# Changes to a minibinder against a cyanobacterial transposase family protein

The target is a transposase family protein from Cyanobacteriota, possibly a single domain of it.

Target sequence: MLNYAQVQNKPRVLQSLTGLSVDEFEQLFVSFERAWGDYLEQHHIQAPRARRYGRGRKPQLQDNWDKLLFILVYFRLYPTQEVQGFLFGIGQPQAHEWVHKLTPILNTALGYEKQLPERSPWRLERFRA

Starting binder: MDIEEYKEFKELLMDIVIKKVNLTEKDWKLGEQAIKMFFKDNPEKQEEALKELKEEKEKRKKQ

The predicted pose of the binder on its target:
């Protein structure tokens, strides 16, 4: 399945998949993780933590790095949700749910990026076009 | 896309597609759609990747 670990050492592949350099992706990740935390707090969802039980199973899209990759690939390439799910190793209903959930969270993260004084607004223009 | 970027991209895409143990006909079709999407602007590389996918599918039929 497609995940950030596969592409973090392949910057040209990452840029083809997301439109971002590694540095740009990692900078956005800070804001994205904040936005994800805001989402959890707003919906009274406890953040995942290290578990001693069930550790032999890897939950789909539990890593915030993979969540950001997922939604950026979706908006970069606009695959069908069946193809999107196939790439990330989840079914189409789950891909639909993640797209719906992560879209407003990405928008919030992009808003946080606009507020950072040392950063360019170029990232917002990429997603408005 | 230079030759090194192409090799990395193809290797990643094929690993995603063929890593599943029990590929259904739908899985093979979705893999074809992914290849066509990733290589839509490079028909020679697209054709090469689609050929490799078909060869892998036939190889598994013989298993």
């Amino acid at each position: 399945m497609l995940n950030y670990a596969q592409v973090q050492n392949k910057p040209r592949v990452l840029q083809s998949l997301t439109g971002l350099s590694v540095d740009e992706f990692e900078q956005l990740f800070v804001s994205f993780e904040r936005a994800w935390g805001d989402y959890l707090e707003q919906h009274h969802i406890q953040a995942p933590r290290a578990r001693r039980y069930g550790r032999g199973r890897k939950p789909q899209l539990q890593d915030n790095w993979d969540k950001l990759l997922f939604i950026l690939v979706y908006f970069r390439l606009y695959p069908t949700q069946e193809v999107q799910g196939f790439l990330f190793g989840i079914g189409q209903p789950q891909a639909h749910e993640w797209v719906h959930k992560l879209t407003p969270i990405l928008n919030t993260a992009l808003g946080y990026e606009k507020q950072l004084p040392e950063r360019s607004p170029w990232r917002l223009e990429r997603f408005r076009a | 896309m230079d030759i090194e970027e192409y090799k990395e991209f193809k290797e990643l895409l094929m690993d995603i597609v063929i890593k599943k143990v029990n590929l259904t006909e739908k899985d093979w079709k979705l893999g074809e759609q992914a290849i066509k999407m990733f290589f839509k602007d490079n028909p020679e590389k697209q054709e090469e990747a689609l050929k490799e996918l078909k060869e892998e599918k036939e190889k598994r039929k013989k298993q």

Every structure and effect described here was computed by modelling the complex, and none was measured.

## K20L and F38Y

The first variant paired K20L, in a binder loop, with F38Y, in helix 2, and was expected to be a weaker binder than its parent, the starting design. L20 gained contact with target F86 and L87. However, F38 had lain against target L17, L77 and L87, and Y38 kept only L17. A hydroxyl may be unwelcome among those leucines, though the two changes could not be separated.

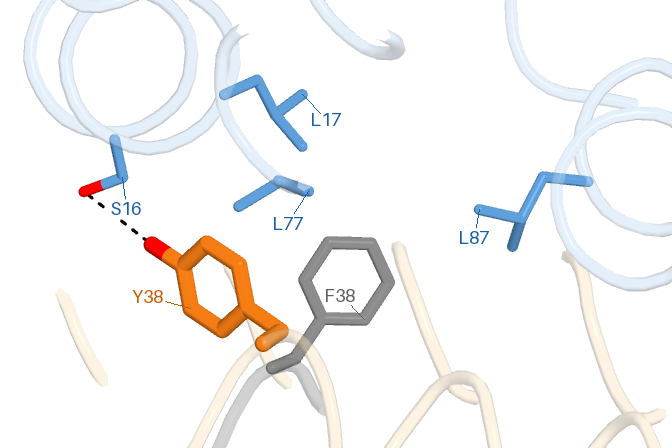
F38Y beside target L17, L77 and L87, with the old side chain in gray, the new one in orange and target residues in blue. These views use one predicted model apiece and draw its polar contacts as dashes; the text goes by what most predictions agree on, which may be fewer bonds.

## I16Y

I16Y, in helix 1, was predicted to be harmful. The isoleucine had rested against target L2 and L87, and with tyrosine the binder could not be placed reliably. This hydrophobic site probably suits a compact side chain better than a long, polar-tipped ring.

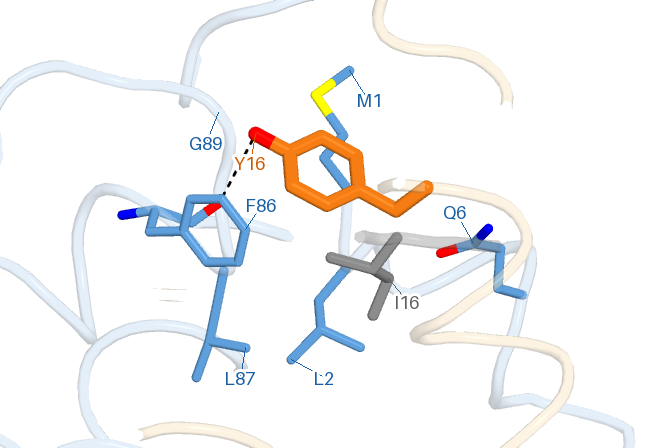
I16Y near target L2, Q6, F86 and L87.

## F9L

With F9L in helix 1, the variant was expected to be a stronger binder and became the parent. F9 had spanned target V13, S16 and L17, whereas L9 touched only L17, and binder E4 now met target R12. The leucine's own reach did not explain the gain; perhaps a smaller hydrophobic group let the helix sit more comfortably.

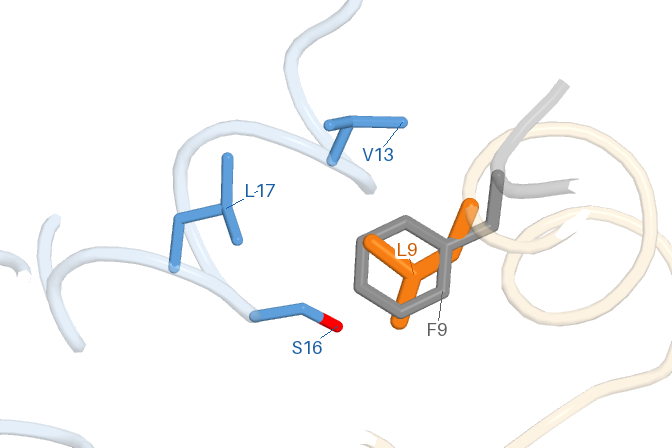
F9L with target V13, S16 and L17.

## G31M and M37A

Together, G31M and M37A in helix 2 were predicted to be very harmful. In the parent, G31 had only grazed target F86, while M37 lay against target L77 and P79. The variant added bulk at one site and removed it at the other, but its placement was too uncertain to show what had cost so much.

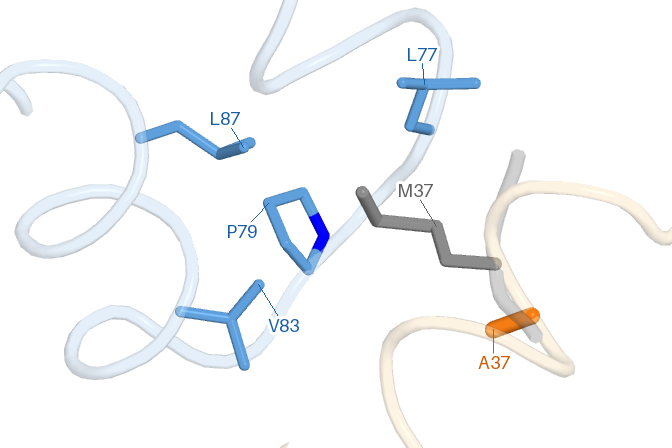
M37A near target L77 and P79, with the variant superimposed on the parent's pose.

## V17I and F38L

Combining V17I in helix 1 with F38L in helix 2 was predicted to be helpful, and both were carried forward. I17 stayed against target F86, with one more carbon to offer the ring. L38 kept target L77 but gave up L17 and L87, and the contacts of binder E4 with target R12 and binder L12 with target L2 dropped away. Aliphatic side chains may have fitted better, but neither change could be credited alone.

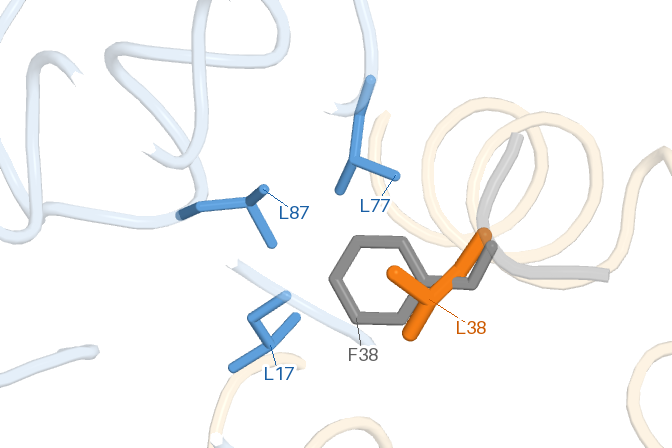
F38L among target L17, L77 and L87.

## M37K and L38F

A much weaker binder was expected from M37K with L38F, neighbors in helix 2. Both original residues had touched target L77, and M37 also target P79; the variant found no dependable binding position. A charge beside this nonpolar patch could be costly, and the ring that had been an option at 38 might no longer have suited this parent.

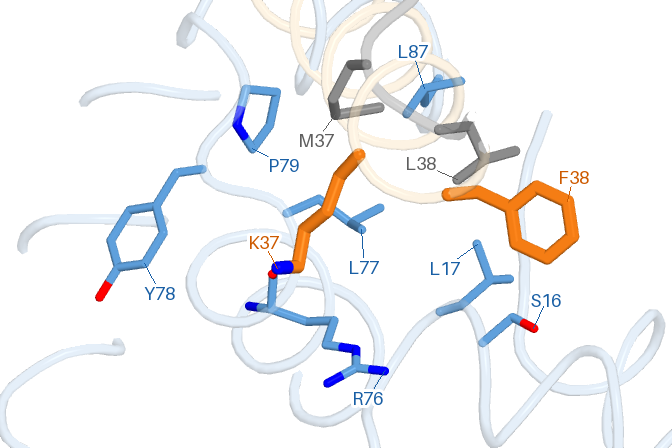
M37K and L38F near target L17, L77, P79 and L87, with the variant superimposed on the parent's pose.

## E4Q and E8D

E4Q and E8D, both in helix 1, were predicted to be harmless, with no gain to justify replacing the parent. E4 had formed a salt bridge with target R12, and Q4 still leaned on that arginine. E8 had skimmed target K10, R12 and V13, and D8 just V13. Neither glutamate appeared essential.

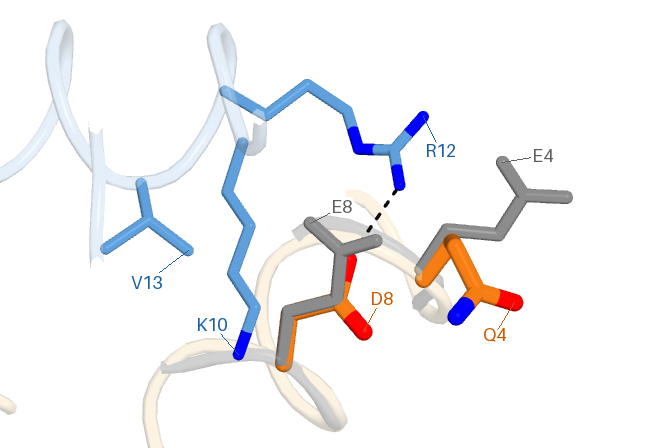
E4Q and E8D facing target K10, R12 and V13.

## E8D and L30P

When E8D was joined by L30P in helix 2, the variant was expected to be a far weaker binder. L30 had covered target E82, V83 and F86, but proline kept only F86. Binder K26 lost its salt bridge to target E82, and binder I16 lost target L87. D8 touched target V13 and had been tolerated before, so the likelier cause was proline, which disrupts helical hydrogen bonding.

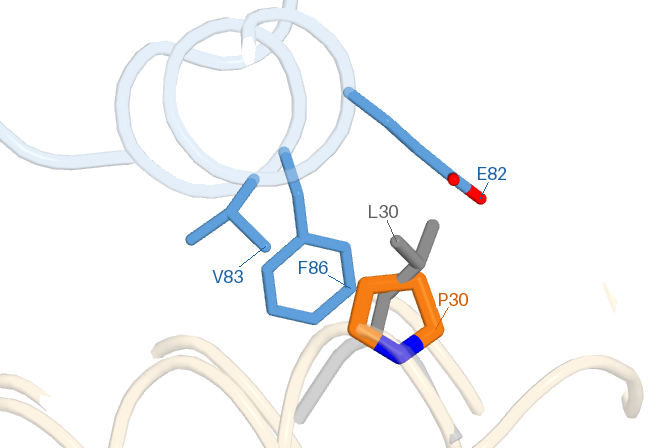
L30P opposite target E82, V83 and F86.

## L9Q and K40W

L9Q with the loop change K40W was predicted to be very harmful. Q9 exchanged the leucine's contact with target L17 for one with V13 and a hydrogen bond to S16, while binder L38 left target L77. Neither residue at 40 engaged the target consistently. The hydrogen bond may have been poor compensation for nonpolar contact, although an indirect effect of W40 remained possible.

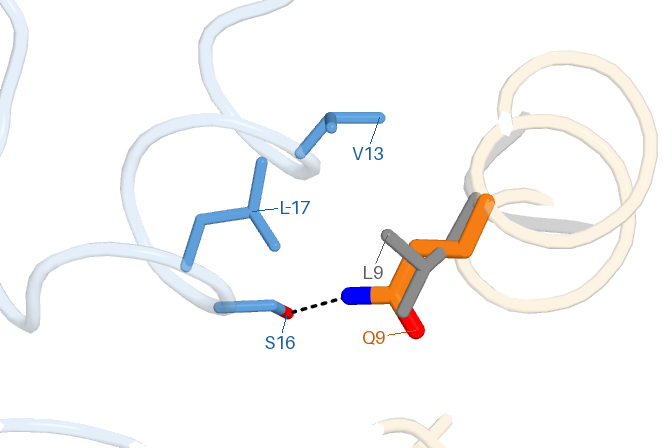
L9Q beside target V13, S16 and L17.

## M1R and L13E

The pair M1R, at the binder's N terminus, and L13E, in helix 1, was expected to give a much weaker binder. Binder M1 had made no lasting contact and L13 had only brushed target L87, yet the variant could not be positioned with confidence. A carboxylate at 13 might have disturbed the binder's own core or the nearby hydrophobic interface.

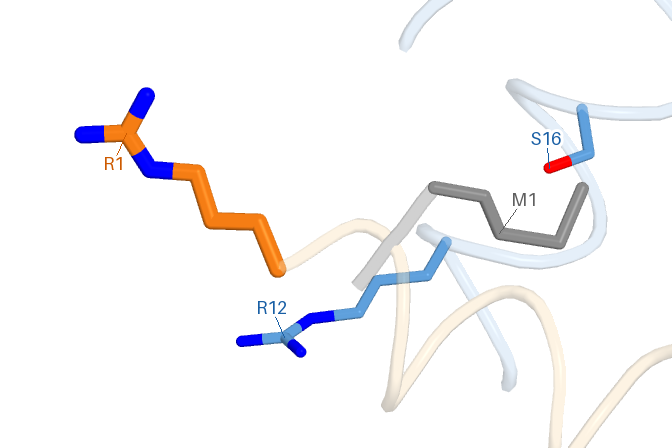
M1R near target R12 and S16, with the variant superimposed on the parent's pose.

## L30D and Q33L

In helix 2, L30D with Q33L was predicted to be harmful. L33 touched target V83 just as the glutamine had. D30 retained target F86 but lost the leucine's fit against V83 and E82, and brought its negative charge close to that glutamate. Repulsion and lost hydrophobic cover were plausible causes.

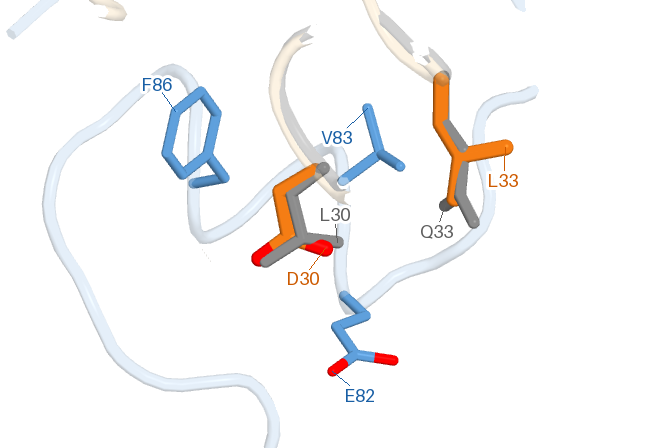
L30D and Q33L against target E82, V83 and F86.

## E4D and L9W

The variant carrying E4D and L9W in helix 1 was expected to be a far weaker binder. The shorter D4 scarcely reached target R12, where E4 had made a salt bridge. W9 added target V13 to the leucine's contact with L17. Since E4Q had given up the same bridge without harm, the bulky indole was the stronger suspect.

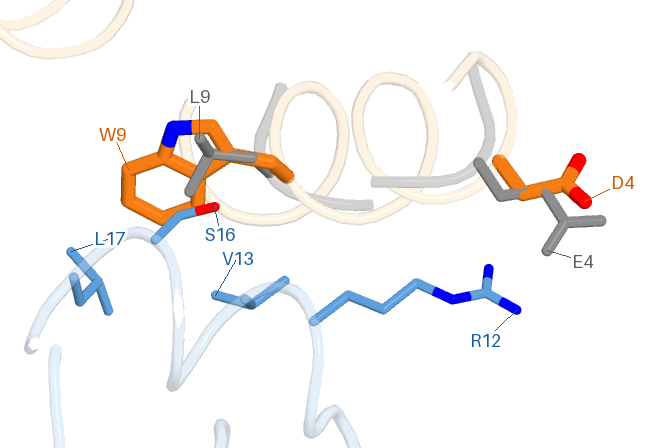
E4D and L9W with target R12, V13, S16 and L17.

## L13P and K26R

L13P in helix 1 and K26R in helix 2 were together predicted to be very harmful, and left no trustworthy pose. In the parent, L13 had lightly touched target L87, and K26 had paired with target E82. Arginine preserves that positive charge, so a proline distorting helix 1 seemed the more probable explanation.

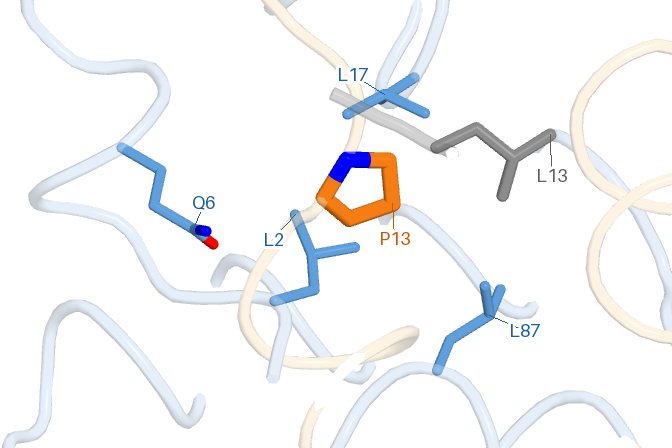
L13P near target L2, L17 and L87, with the variant superimposed on the parent's pose.

## G31M

On its own, G31M was predicted to be harmless, and the parent was retained. Methionine settled against target F86, which glycine had hardly reached, and binder I16 replaced I17 on that ring. Binder L9 gained target V13, and binder L12 regained target L2. The contacts were rearranged without net benefit.

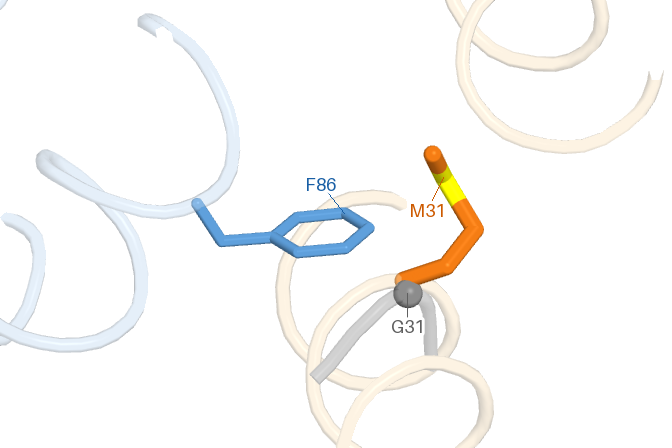
G31M next to target F86.

## L9F and K40V

Restoring phenylalanine through L9F, alongside K40V, was expected to make a much weaker binder. F9 again spanned target V13, S16 and L17, but the binder shifted on the target. V40, like the lysine, made no sustained contact. The result agreed with the earlier preference for leucine at 9, though V40 may have contributed.

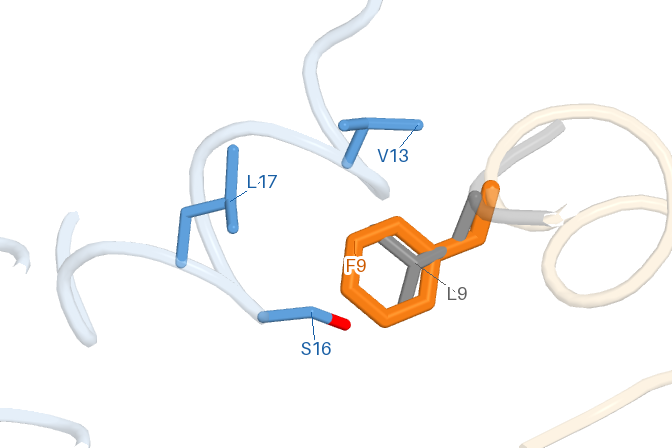
L9F against target V13, S16 and L17.

## E5L and K45F

E5L in helix 1 with K45F in helix 3 was predicted to be helpful, and this variant became the parent. E5 had touched target R12 and hydrogen-bonded to S16; L5 lay against R12 and V13. Binder E8 and L9 also gained target V13, and binder L12 recovered target L2, while L9 left target L17 and L38 left target L77. Position 45 had no persistent contact before or after, so nonpolar cover around V13 was the more evident, if unproven, source of the gain.

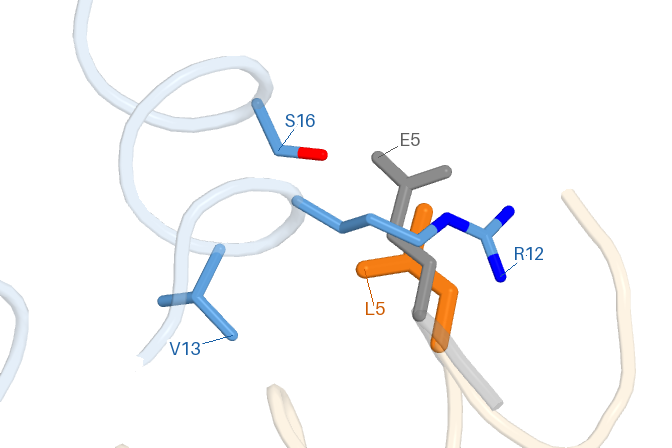
E5L with target R12, V13 and S16.

## K26R and M37A

The combination of K26R and M37A was predicted to be harmless but was not kept. R26 preserved the salt bridge with target E82. A37 largely withdrew from target L77 and P79, while binder L38 returned to L77, perhaps compensating, and binder D27 left target F86. The earlier large loss from G31M with M37A may therefore have depended on that pairing or that parent.

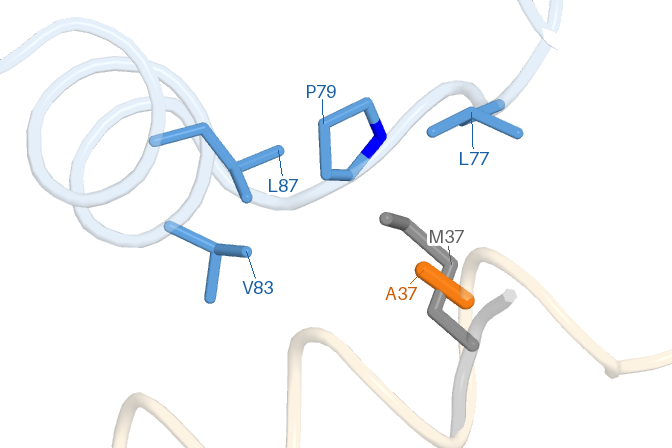
M37A opposite target L77 and P79.

## L5Q

L5Q alone was expected to give a weaker binder. Glutamine stayed against target R12 and made hydrogen bonds to its backbone and to S16, but lost V13. Binder L9 moved from target V13 and S16 to L17, and binder L12 lost target L2. This suggested that hydrophobic contact from position 5 was worth more than those hydrogen bonds.

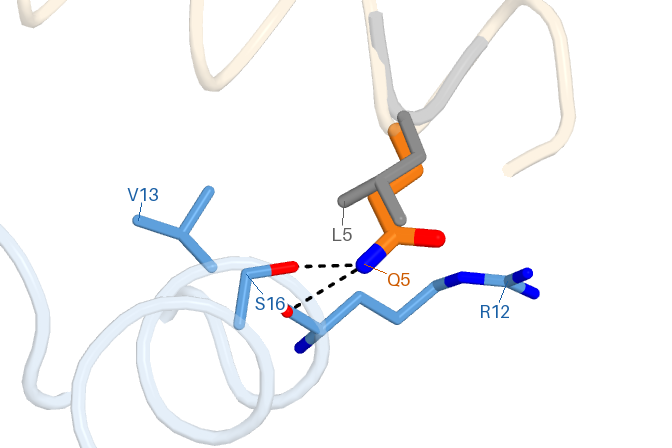
L5Q beside target R12, V13 and S16.

## L5F and L9K

Pairing L5F with L9K was predicted to be harmful. F5 kept target R12 and V13 and extended to S16. K9 hydrogen-bonded to target S16 in place of the leucine's snug contact with V13 and S16, and binder L12 lost target L2. A polar residue at 9 again accompanied a loss, although the ring at 5 could have shared the responsibility.

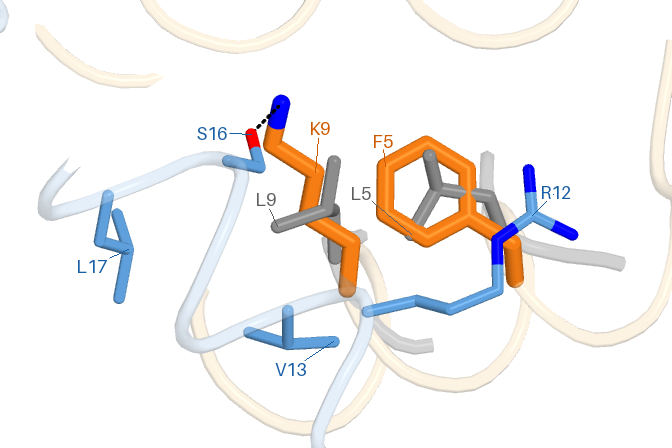
L5F and L9K facing target R12, V13, S16 and L17.

## The final design and what this target favors

The best design came from the E5L and K45F variant and also carried F9L, V17I and F38L. It was expected to be a much stronger binder than the start, and its interface was modelled with confidence.

Final binder: MDIELYKELKELLMDIIIKKVNLTEKDWKLGEQAIKMLFKDNPEFQEEALKELKEEKEKRKKQ

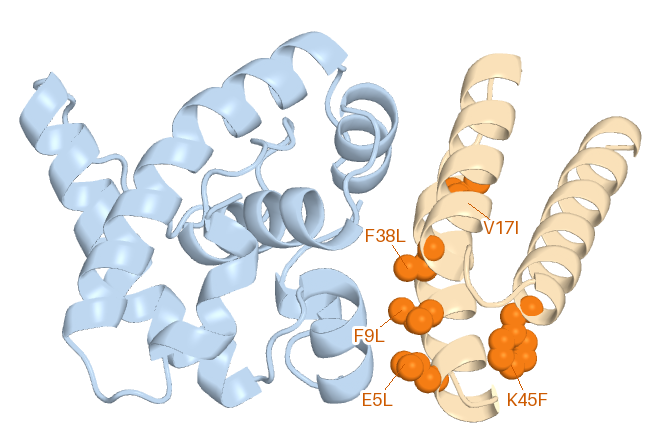
The final complex, with the target in pale blue, the binder in pale orange and side chains that differ from the start as orange spheres.

The predictions favored medium-sized aliphatic side chains on two intact helices. In binder helix 1, that meant leucines at 5 and 9 around target R12, V13 and S16, L12 against target L2 and Q6, I16 against target L2 and L87, and I17 against target F86. In helix 2, L30 covered target E82 and F86, Q33 met target V83, and M37 met target L77 and P79, though alanine at 37 was tolerated in one setting. Leucine at 38 belonged to an improved variant, despite lacking a steady contact in the end.

Complementary charges flanked this surface, with binder D2 paired to target R12 and binder K26, or arginine in its place, to target E82. The salt bridge from binder E4 appeared dispensable.

The predictions argued against aromatic residues at binder position 9, tyrosine at 16, and polar replacements for the leucines at 5 and 9, even when they formed hydrogen bonds. Acidic residues or prolines at 13 and 30 also looked unfavorable, though each was seen only alongside another change. Throughout, a close hydrophobic fit seemed to matter more than reaching additional target residues.